# Design review: a minibinder against a cupin barrel protein

The binder covers a largely hydrophobic sheet surface, with its bordering strands and loops, on the Cupin 2 conserved barrel domain-containing protein from Luteipulveratus mongoliensis. All structures and binding outcomes here are computed rather than measured.

Target sequence: MDAFSSKGFQVAGVGKFEPAHVAVLTLGPDGLIGRHPAVGEQLLVVLTGSARVSGADGATAIVSPGRAVLWHADEEHETEAGSEGLTALVVEGPFEPAPGLR

Starting binder, 87 residues: NNEGDRMVRLRIEFTDDDGEFFRVRFSVPESEAEEVAEHLASIVQRIENGDFDFINYDDRGWLLPFFRQIAKALRAWLRSKGDDQQQ

Modelled complex:
């Protein structure tokens, strides 16, 4: 039951190679990125500070160093930095290898 | 240069242990590069030690090599910057 073990064949595909984008996000104290849909899968990995994050079900969580949150494509989500602000990596997918590549 | 923060922009390509190919575009303000490199190393260590938590999904075996390669590339950039390397 492996999420990533389904690619057992090499196919010279005509699929599109899309790079993952990784950038540093910085928010000042209490900075807010208001609710909006994710473009592709988005992973937020905290480097310093903290944030309150939420996804489509409305449940909130606090993220801090050693914790990440993933939002699926089109998932409405929100990020609010704590009182110390936030520095994080934002990884925007695709997180999987491009189809048909090996 | 002298207008705002210059950006480190890296293009990283690697193949993981399963033969999956990744292309990553990474950017960070140059003034933050050393600190971010240290945090990346910390992220890698936390994942290796099982001291890293993912909300909504935690079956991401490729994340460790993904962050290792980014950390490696940024550290290499920092080293070459100090050596007045080929750029």
């Amino acid at each position: 039951m492996d999420a990533f073990s389904s690619k057992g064949f090499q196919v010279a595909g005509v699929g599109k190679f899309e790079p993952a984008h990784v950038a540093v996000l910085t928010l000042g104290p209490d900075g807010l990125i208001g609710r909006h849909p994710a473009v592709g899968e988005q992973l937020l990995v905290v480097l310093t500070g903290s944030a309150r994050v939420s996804g489509a079900d409305g449940a909130t969580a606090i993220v801090s160093p050693g914790r990440a949150v993933l939002w699926h494509a089109d998932e409405e989500h929100e990020t609010e930095a704590g009182s110390e602000g936030l520095t994080a990596l934002v990884v925007e997918g695709p997180f999987e290898p491009a189809p048909g590549l090996r | 240069n002298n207008e705002g923060d210059r950006m480190v922009r890296l293009r990283i390509e690697f193949t993981d242990d399963d033969g999956e190919f990744f292309r990553v575009r990474f950017s960070v303000p140059e003034s933050e590069a050393e600190e971010v490199a240290e945090h990346l190393a910390s992220i890698v260590q936390r994942i290796e030690n099982g001291d890293f938590d993912f909300i909504n999904y935690d079956d991401r075996g490729w994340l460790l090599p993904f962050f290792r390669q980014i950390a490696k590339a940024l550290r290499a950039w920092l080293r070459s910057k100090g050596d007045d390397q080929q750029q």

At the start, the binder's second strand pairs with the backbone of target A20 and V22, while a binder loop, residues 52 to 57, runs along target G66 to L70. Between them, the first helix covers target V45, L47 and L89. The second helix reaches target V91 and F95.

## 1. F52W

Binder F52, in the loop, rests against target V45, G66, R67 and A68. With F52W, interaction with the target is predicted to be strongly disfavoured, and F52 stays. No reliable pose emerges, which suggests that the larger indole cannot fit so close to the target backbone.

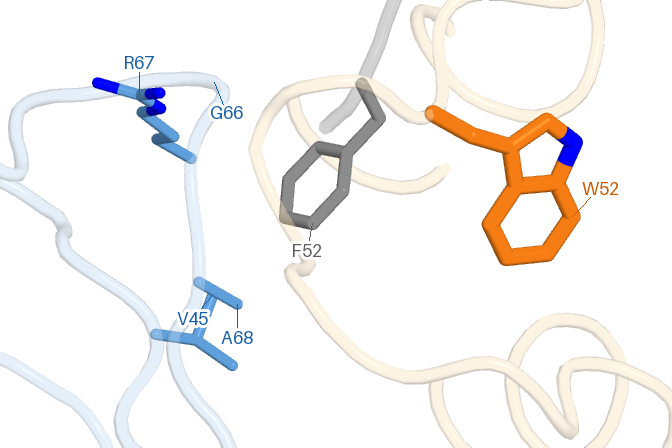
F52W laid onto the earlier pose, with the old side chain gray, the new one orange and target V45, G66, R67 and A68 blue. Dashes in these pictures mark polar contacts in a single prediction; some don't hold up in repeat predictions, and the text doesn't count them.

## 2. F66I

Binder F66, in the second helix, touches target A20, V22 and V91. Predicted binding for F66I is about equal to that of the starting design, so the substitution is not kept. I66 makes no lasting contact and the pose shifts. Binder F67 takes over from I43 against target V45, so repacking may offset the missing ring.

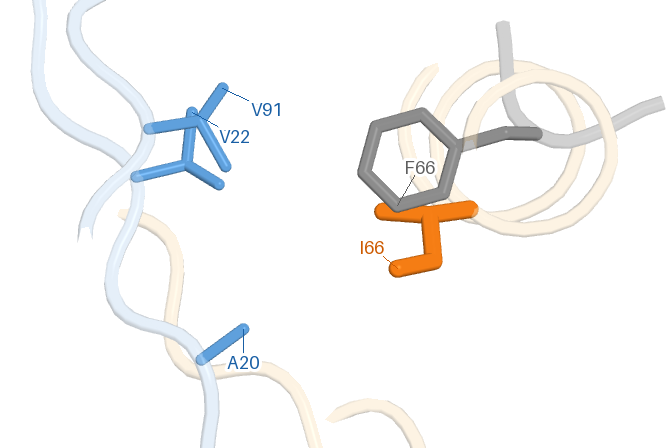
F66I beside target A20, V22 and V91.

## 3. I55V

Binder I55, in the loop, lies against target R67 and V69 and forms backbone hydrogen bonds with A68 and L70. The expectation for I55V is no real difference in affinity, and I55 stays. Valine keeps the A68 bond and meets target A61, while binder F54 gains target L70. A smaller branched side chain seems tolerable.

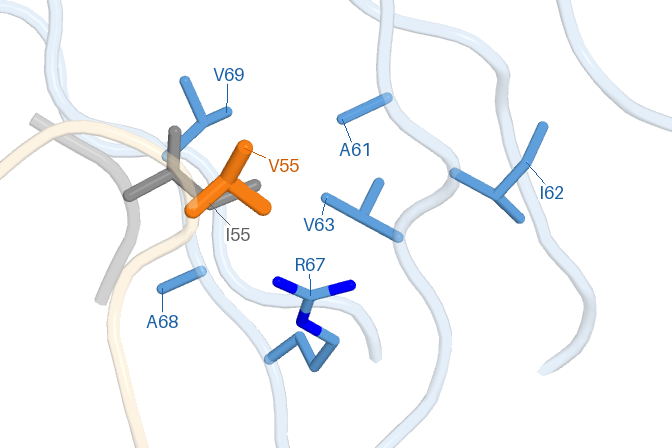
I55V with target A61, V63, R67, A68 and V69.

## 4. F26L

Binder F26, in the second strand, sits on target V22. In the modelled complex, F26L increases binding, and it is carried forward. Leucine still meets V22. Binder P29 gains target V24 and binder F67 gains target V45, although binder F54 leaves target L43. The smaller side chain may let its neighbours settle closer to the sheet.

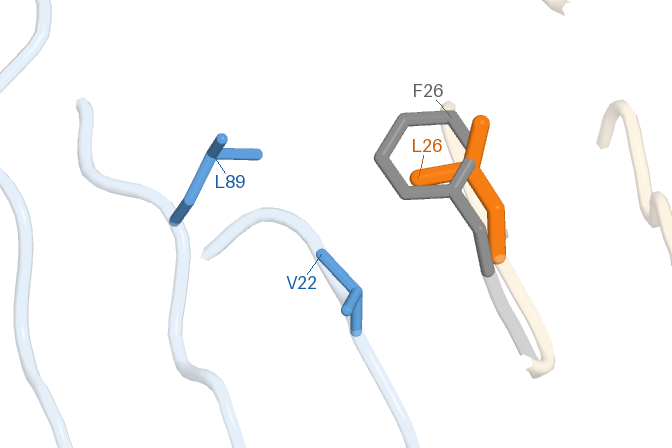
F26L beside target V22 and L89.

## 5. L40W

Binder L40, in the first helix, contacts target L89. Compared with the best design so far, L40W is predicted to bind far worse and is dropped. The candidate cannot be placed with confidence, probably because tryptophan is too bulky for the space between helix and sheet.

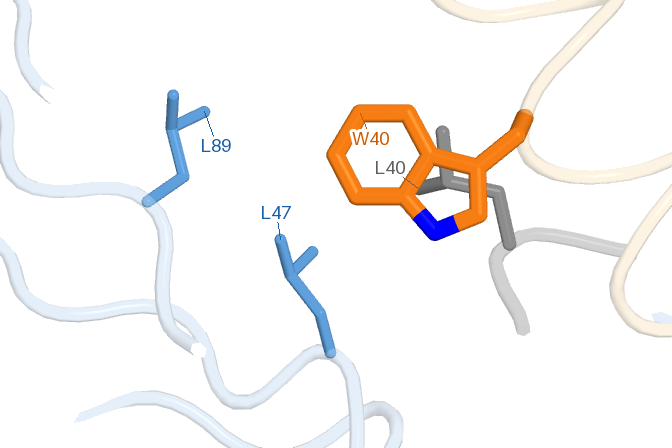
L40W with target L47 and L89.

## 6. E32Q/L40V

Both positions lie in the binder's first helix, where E32 grazes target V24 and T26, and L40 contacts target L89. With E32Q/L40V, interaction is predicted to be favoured, and both substitutions are kept. Q32 still only brushes its neighbours, V40 scarcely reaches L89, and binder I70 gains target V22. Removing a charge or trimming bulk could each help, but neither is tested alone.

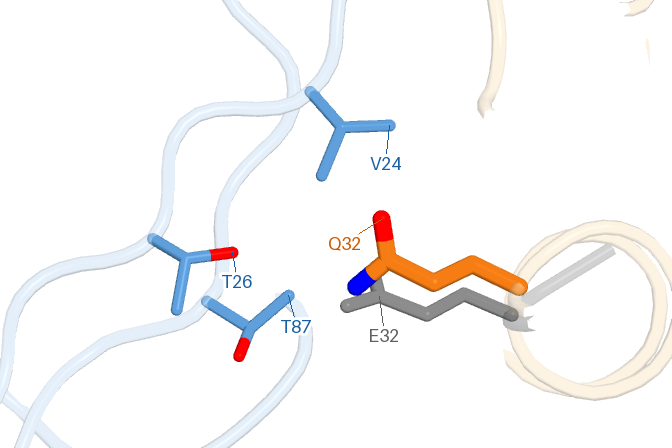
E32Q near target V24, T26 and T87.

## 7. E20L

Binder E20, in the second strand, has by now no stable contact with the target. Computed binding for E20L is about level with the best design so far, and E20 stays. Leucine reaches target P97, but this peripheral contact apparently adds little.

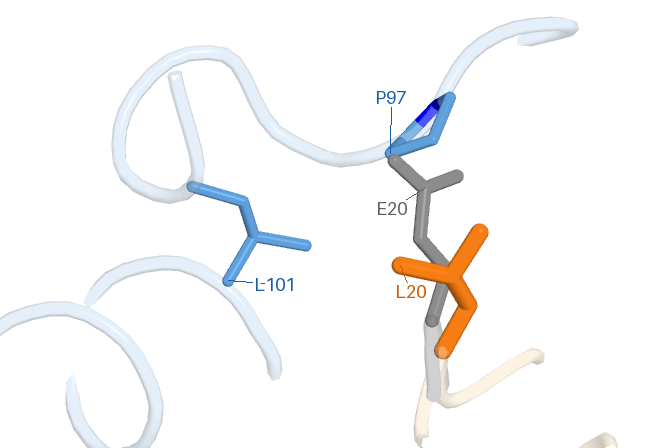
E20L near target P97 and L101, with the old binder laid onto the new pose.

## 8. R25E

Binder R25, in the second strand, leans on target P19 and H21 and pairs with the backbone of A20 and V22. The prediction for R25E is essentially unchanged affinity, and it is not adopted. Glutamate preserves all these contacts despite the reversed charge, suggesting that backbone pairing matters more here than charge.

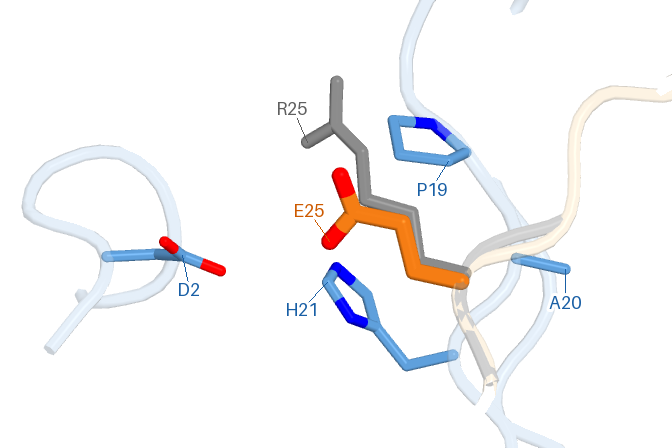
R25E with target D2, P19, A20 and H21.

## 9. V24Q

Binder V24, also in the second strand, now only skims target A20 and V22. According to the modelling, V24Q increases binding, and it joins the best design so far.

Glutamine hydrogen-bonds to the backbone of target P94 and lies against F95. The pose shifts, bringing binder M7, F22 and S27 onto target H21, P97 and P19 respectively. Binder R23 loses its contacts, and R25 its bond to target V22. The longer, polar side chain plausibly anchors the target loop well enough to repay the lost strand pairing.

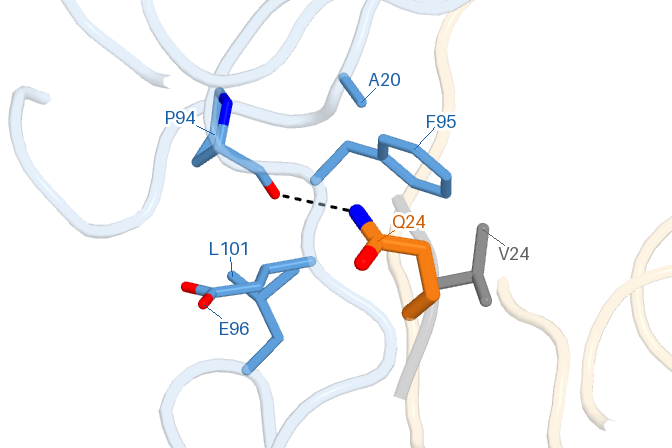
V24Q with target A20, P94, F95 and E96, the old binder laid onto the new pose.

## 10. I55E

Binder I55 now nestles among target V63, R67 and V69, with a backbone bond to A68. Set against the best design so far, I55E is computed to bind far worse and is discarded. Glutamate keeps the bond, touches target A61 and V63 and forms a salt bridge with R67, but loses V69. The ion pair probably cannot pay for placing a carboxylate in a hydrophobic patch.

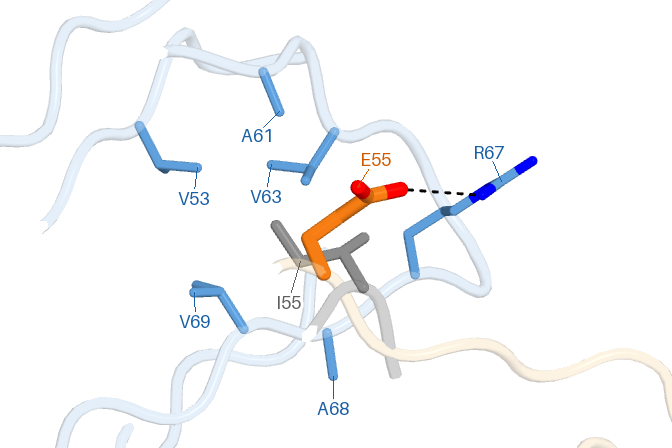
I55E among target A61, V63, R67, A68 and V69.

## 11. E20R

Binder E20 still has no settled partner on the target. With E20R, interaction is expected to be strongly disfavoured, so E20 remains. Arginine reaches target P97 and the pose moves, pairing binder F21 with target A98. However, binder Q24 loses its bond to target P94, and binder M7 and R25 leave target H21 and P19. The new contacts seem to displace more valuable ones.

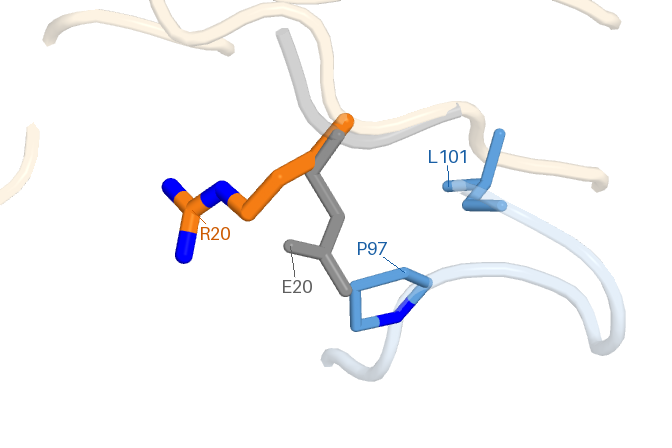
E20R near target P97 and L101, with the old binder laid onto the new pose.

## 12. F52S/D59N

In the binder loop, F52 covers target V45, G66 and A68, while D59 makes no consistent contact. Predicted binding for F52S/D59N falls far below that of the best design so far, and neither is kept. No dependable pose is found. Loss of the phenyl ring is the likelier cause, given its contacts, but D59N cannot be excluded.

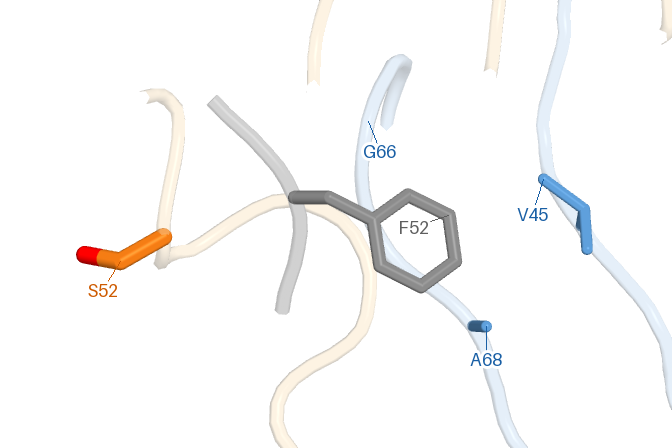
F52S laid onto the earlier pose, with target V45, G66 and A68.

## 13. I55L

This candidate moves the branch point of binder I55, which touches target V63, R67 and V69. The expected result of I55L is a loss in affinity, and isoleucine stays. Leucine retains V63, R67 and the A68 backbone bond, but both it and binder N56 lose target V69. Binder S27 also leaves target P19. Since valine was tolerated earlier, branching at the beta carbon may suit this extended stretch.

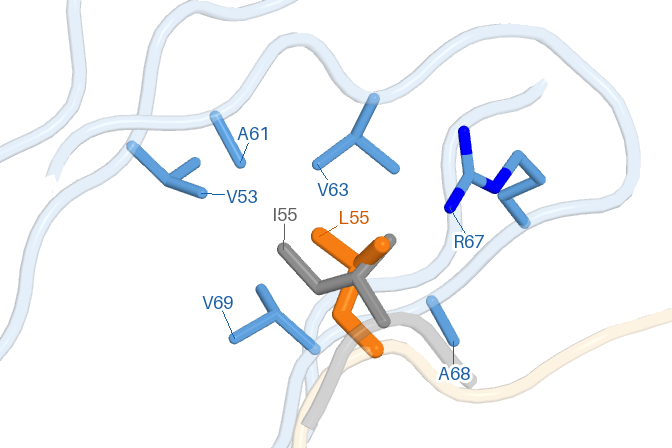
I55L with target V63, R67, A68 and V69.

## 14. F21L/N56Y

Binder F21, in the second strand, has no regular target contact, whereas loop residue N56 touches target V69 and hydrogen-bonds to the backbone of L70. As modelled, F21L/N56Y decreases binding and is set aside. L21 remains unengaged, Y56 keeps V69 without the hydrogen bond, and binder W62 loses target P97. The missing bond is a plausible cause, though the two substitutions are not separated.

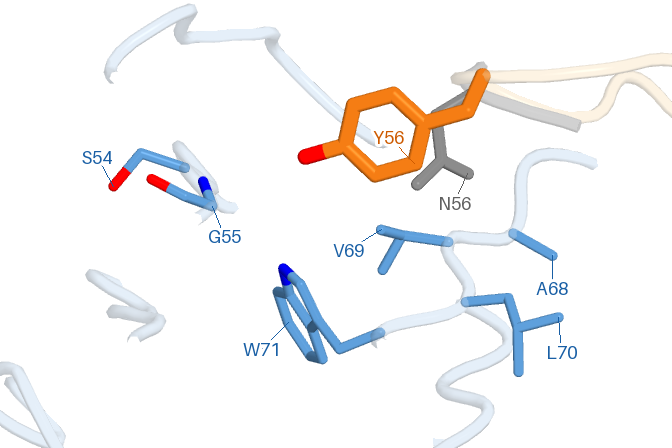
N56Y beside target A68, V69, L70 and W71.

## 15. S27T

Binder S27, in the second strand, touches target P19, hydrogen-bonds to H21 and pairs with the backbone of A20 and V22. Measured only in computation against the best design so far, S27T binds far worse and is not retained. Threonine keeps the H21 and V22 bonds but loses P19 and A20, and binder M7 and P29 come off target H21. Its extra methyl group probably crowds a tight strand junction.

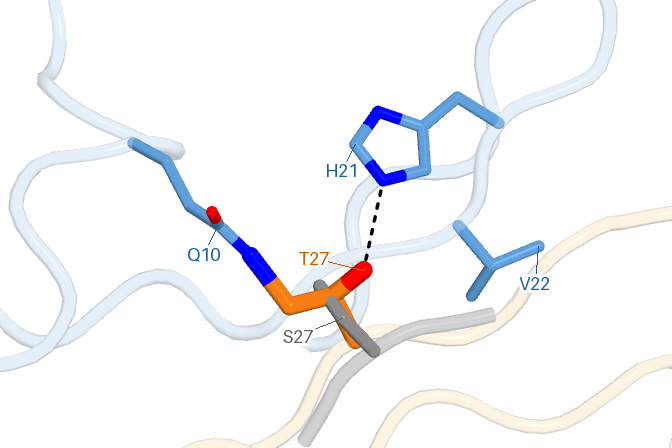
S27T with target Q10, H21 and V22, the old binder laid onto the new pose.

## 16. I43V/I55E

Binder I43, in the first helix, presses on target V45, L47 and L89, and binder I55 on target V63, R67 and V69. With I43V/I55E, interaction is predicted to be disfavoured, and the pair is dropped.

V43 hardly reaches its former partners, and E55 again forms the R67 salt bridge while losing V69. The predicted loss is smaller than for I55E alone, so I43V may soften it, perhaps by letting the helix resettle, as binder V40 now meets target L89.

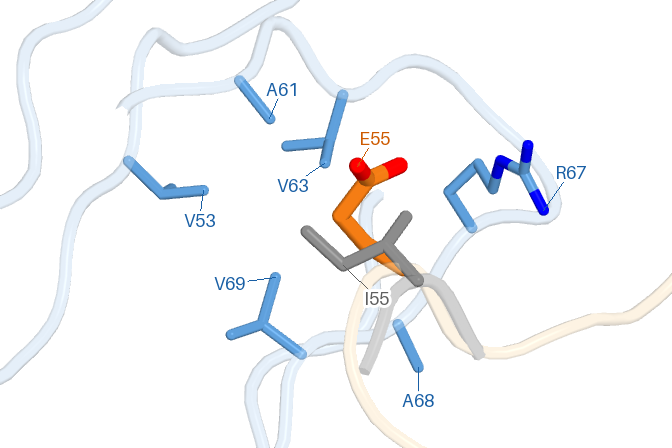
I55E from the paired candidate, with target A61, V63, R67 and V69.

## 17. R23V

Binder R23, in the second strand, has lacked a firm target contact since V24Q. Computed binding for R23V is worse than that of the best design so far, so R23 stays. Valine makes no firm contact either, and the contacts do not explain the loss.

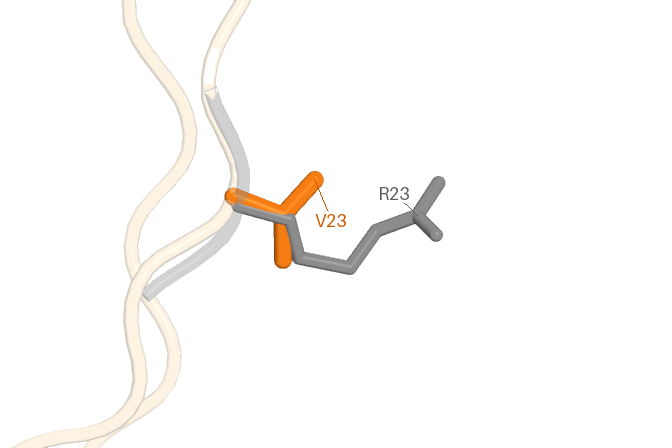
R23V, with no target residue close enough to be drawn.

## The resulting design

The best design overall is candidate 9, which carries V24Q/F26L/E32Q/L40V. It is predicted to bind far better than the start, with a confidently modelled interface.

Final sequence: NNEGDRMVRLRIEFTDDDGEFFRQRLSVPESQAEEVAEHVASIVQRIENGDFDFINYDDRGWLLPFFRQIAKALRAWLRSKGDDQQQ

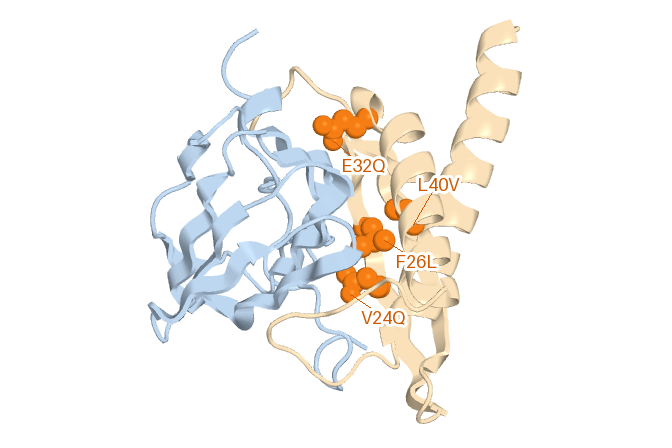
The final complex, with the target pale blue, the binder pale orange and side chains that differ from the start as orange spheres.

## What this target wants from a binder

The predictions favour backbone pairing along both target A20 to V22 and target G66 to L70, with hydrophobic side chains of moderate size between them. On the binder strand, they favour a small serine at 27, leucine over phenylalanine at 26, and a glutamine at 24 that reaches the backbone of target P94. In the first helix, binder I43 covers target V45, L47 and L89, and Q32 and V40 are favoured as a pair.

In the binder loop, the predictions prefer phenylalanine at 52, a beta-branched hydrophobic residue at 55 and, less certainly, asparagine at 56 for its bond to target L70.

They argue against tryptophan at binder 40 or 52, threonine at 27, arginine at 20, valine at 23, and leucine or glutamate at 55, even though that glutamate gains a salt bridge.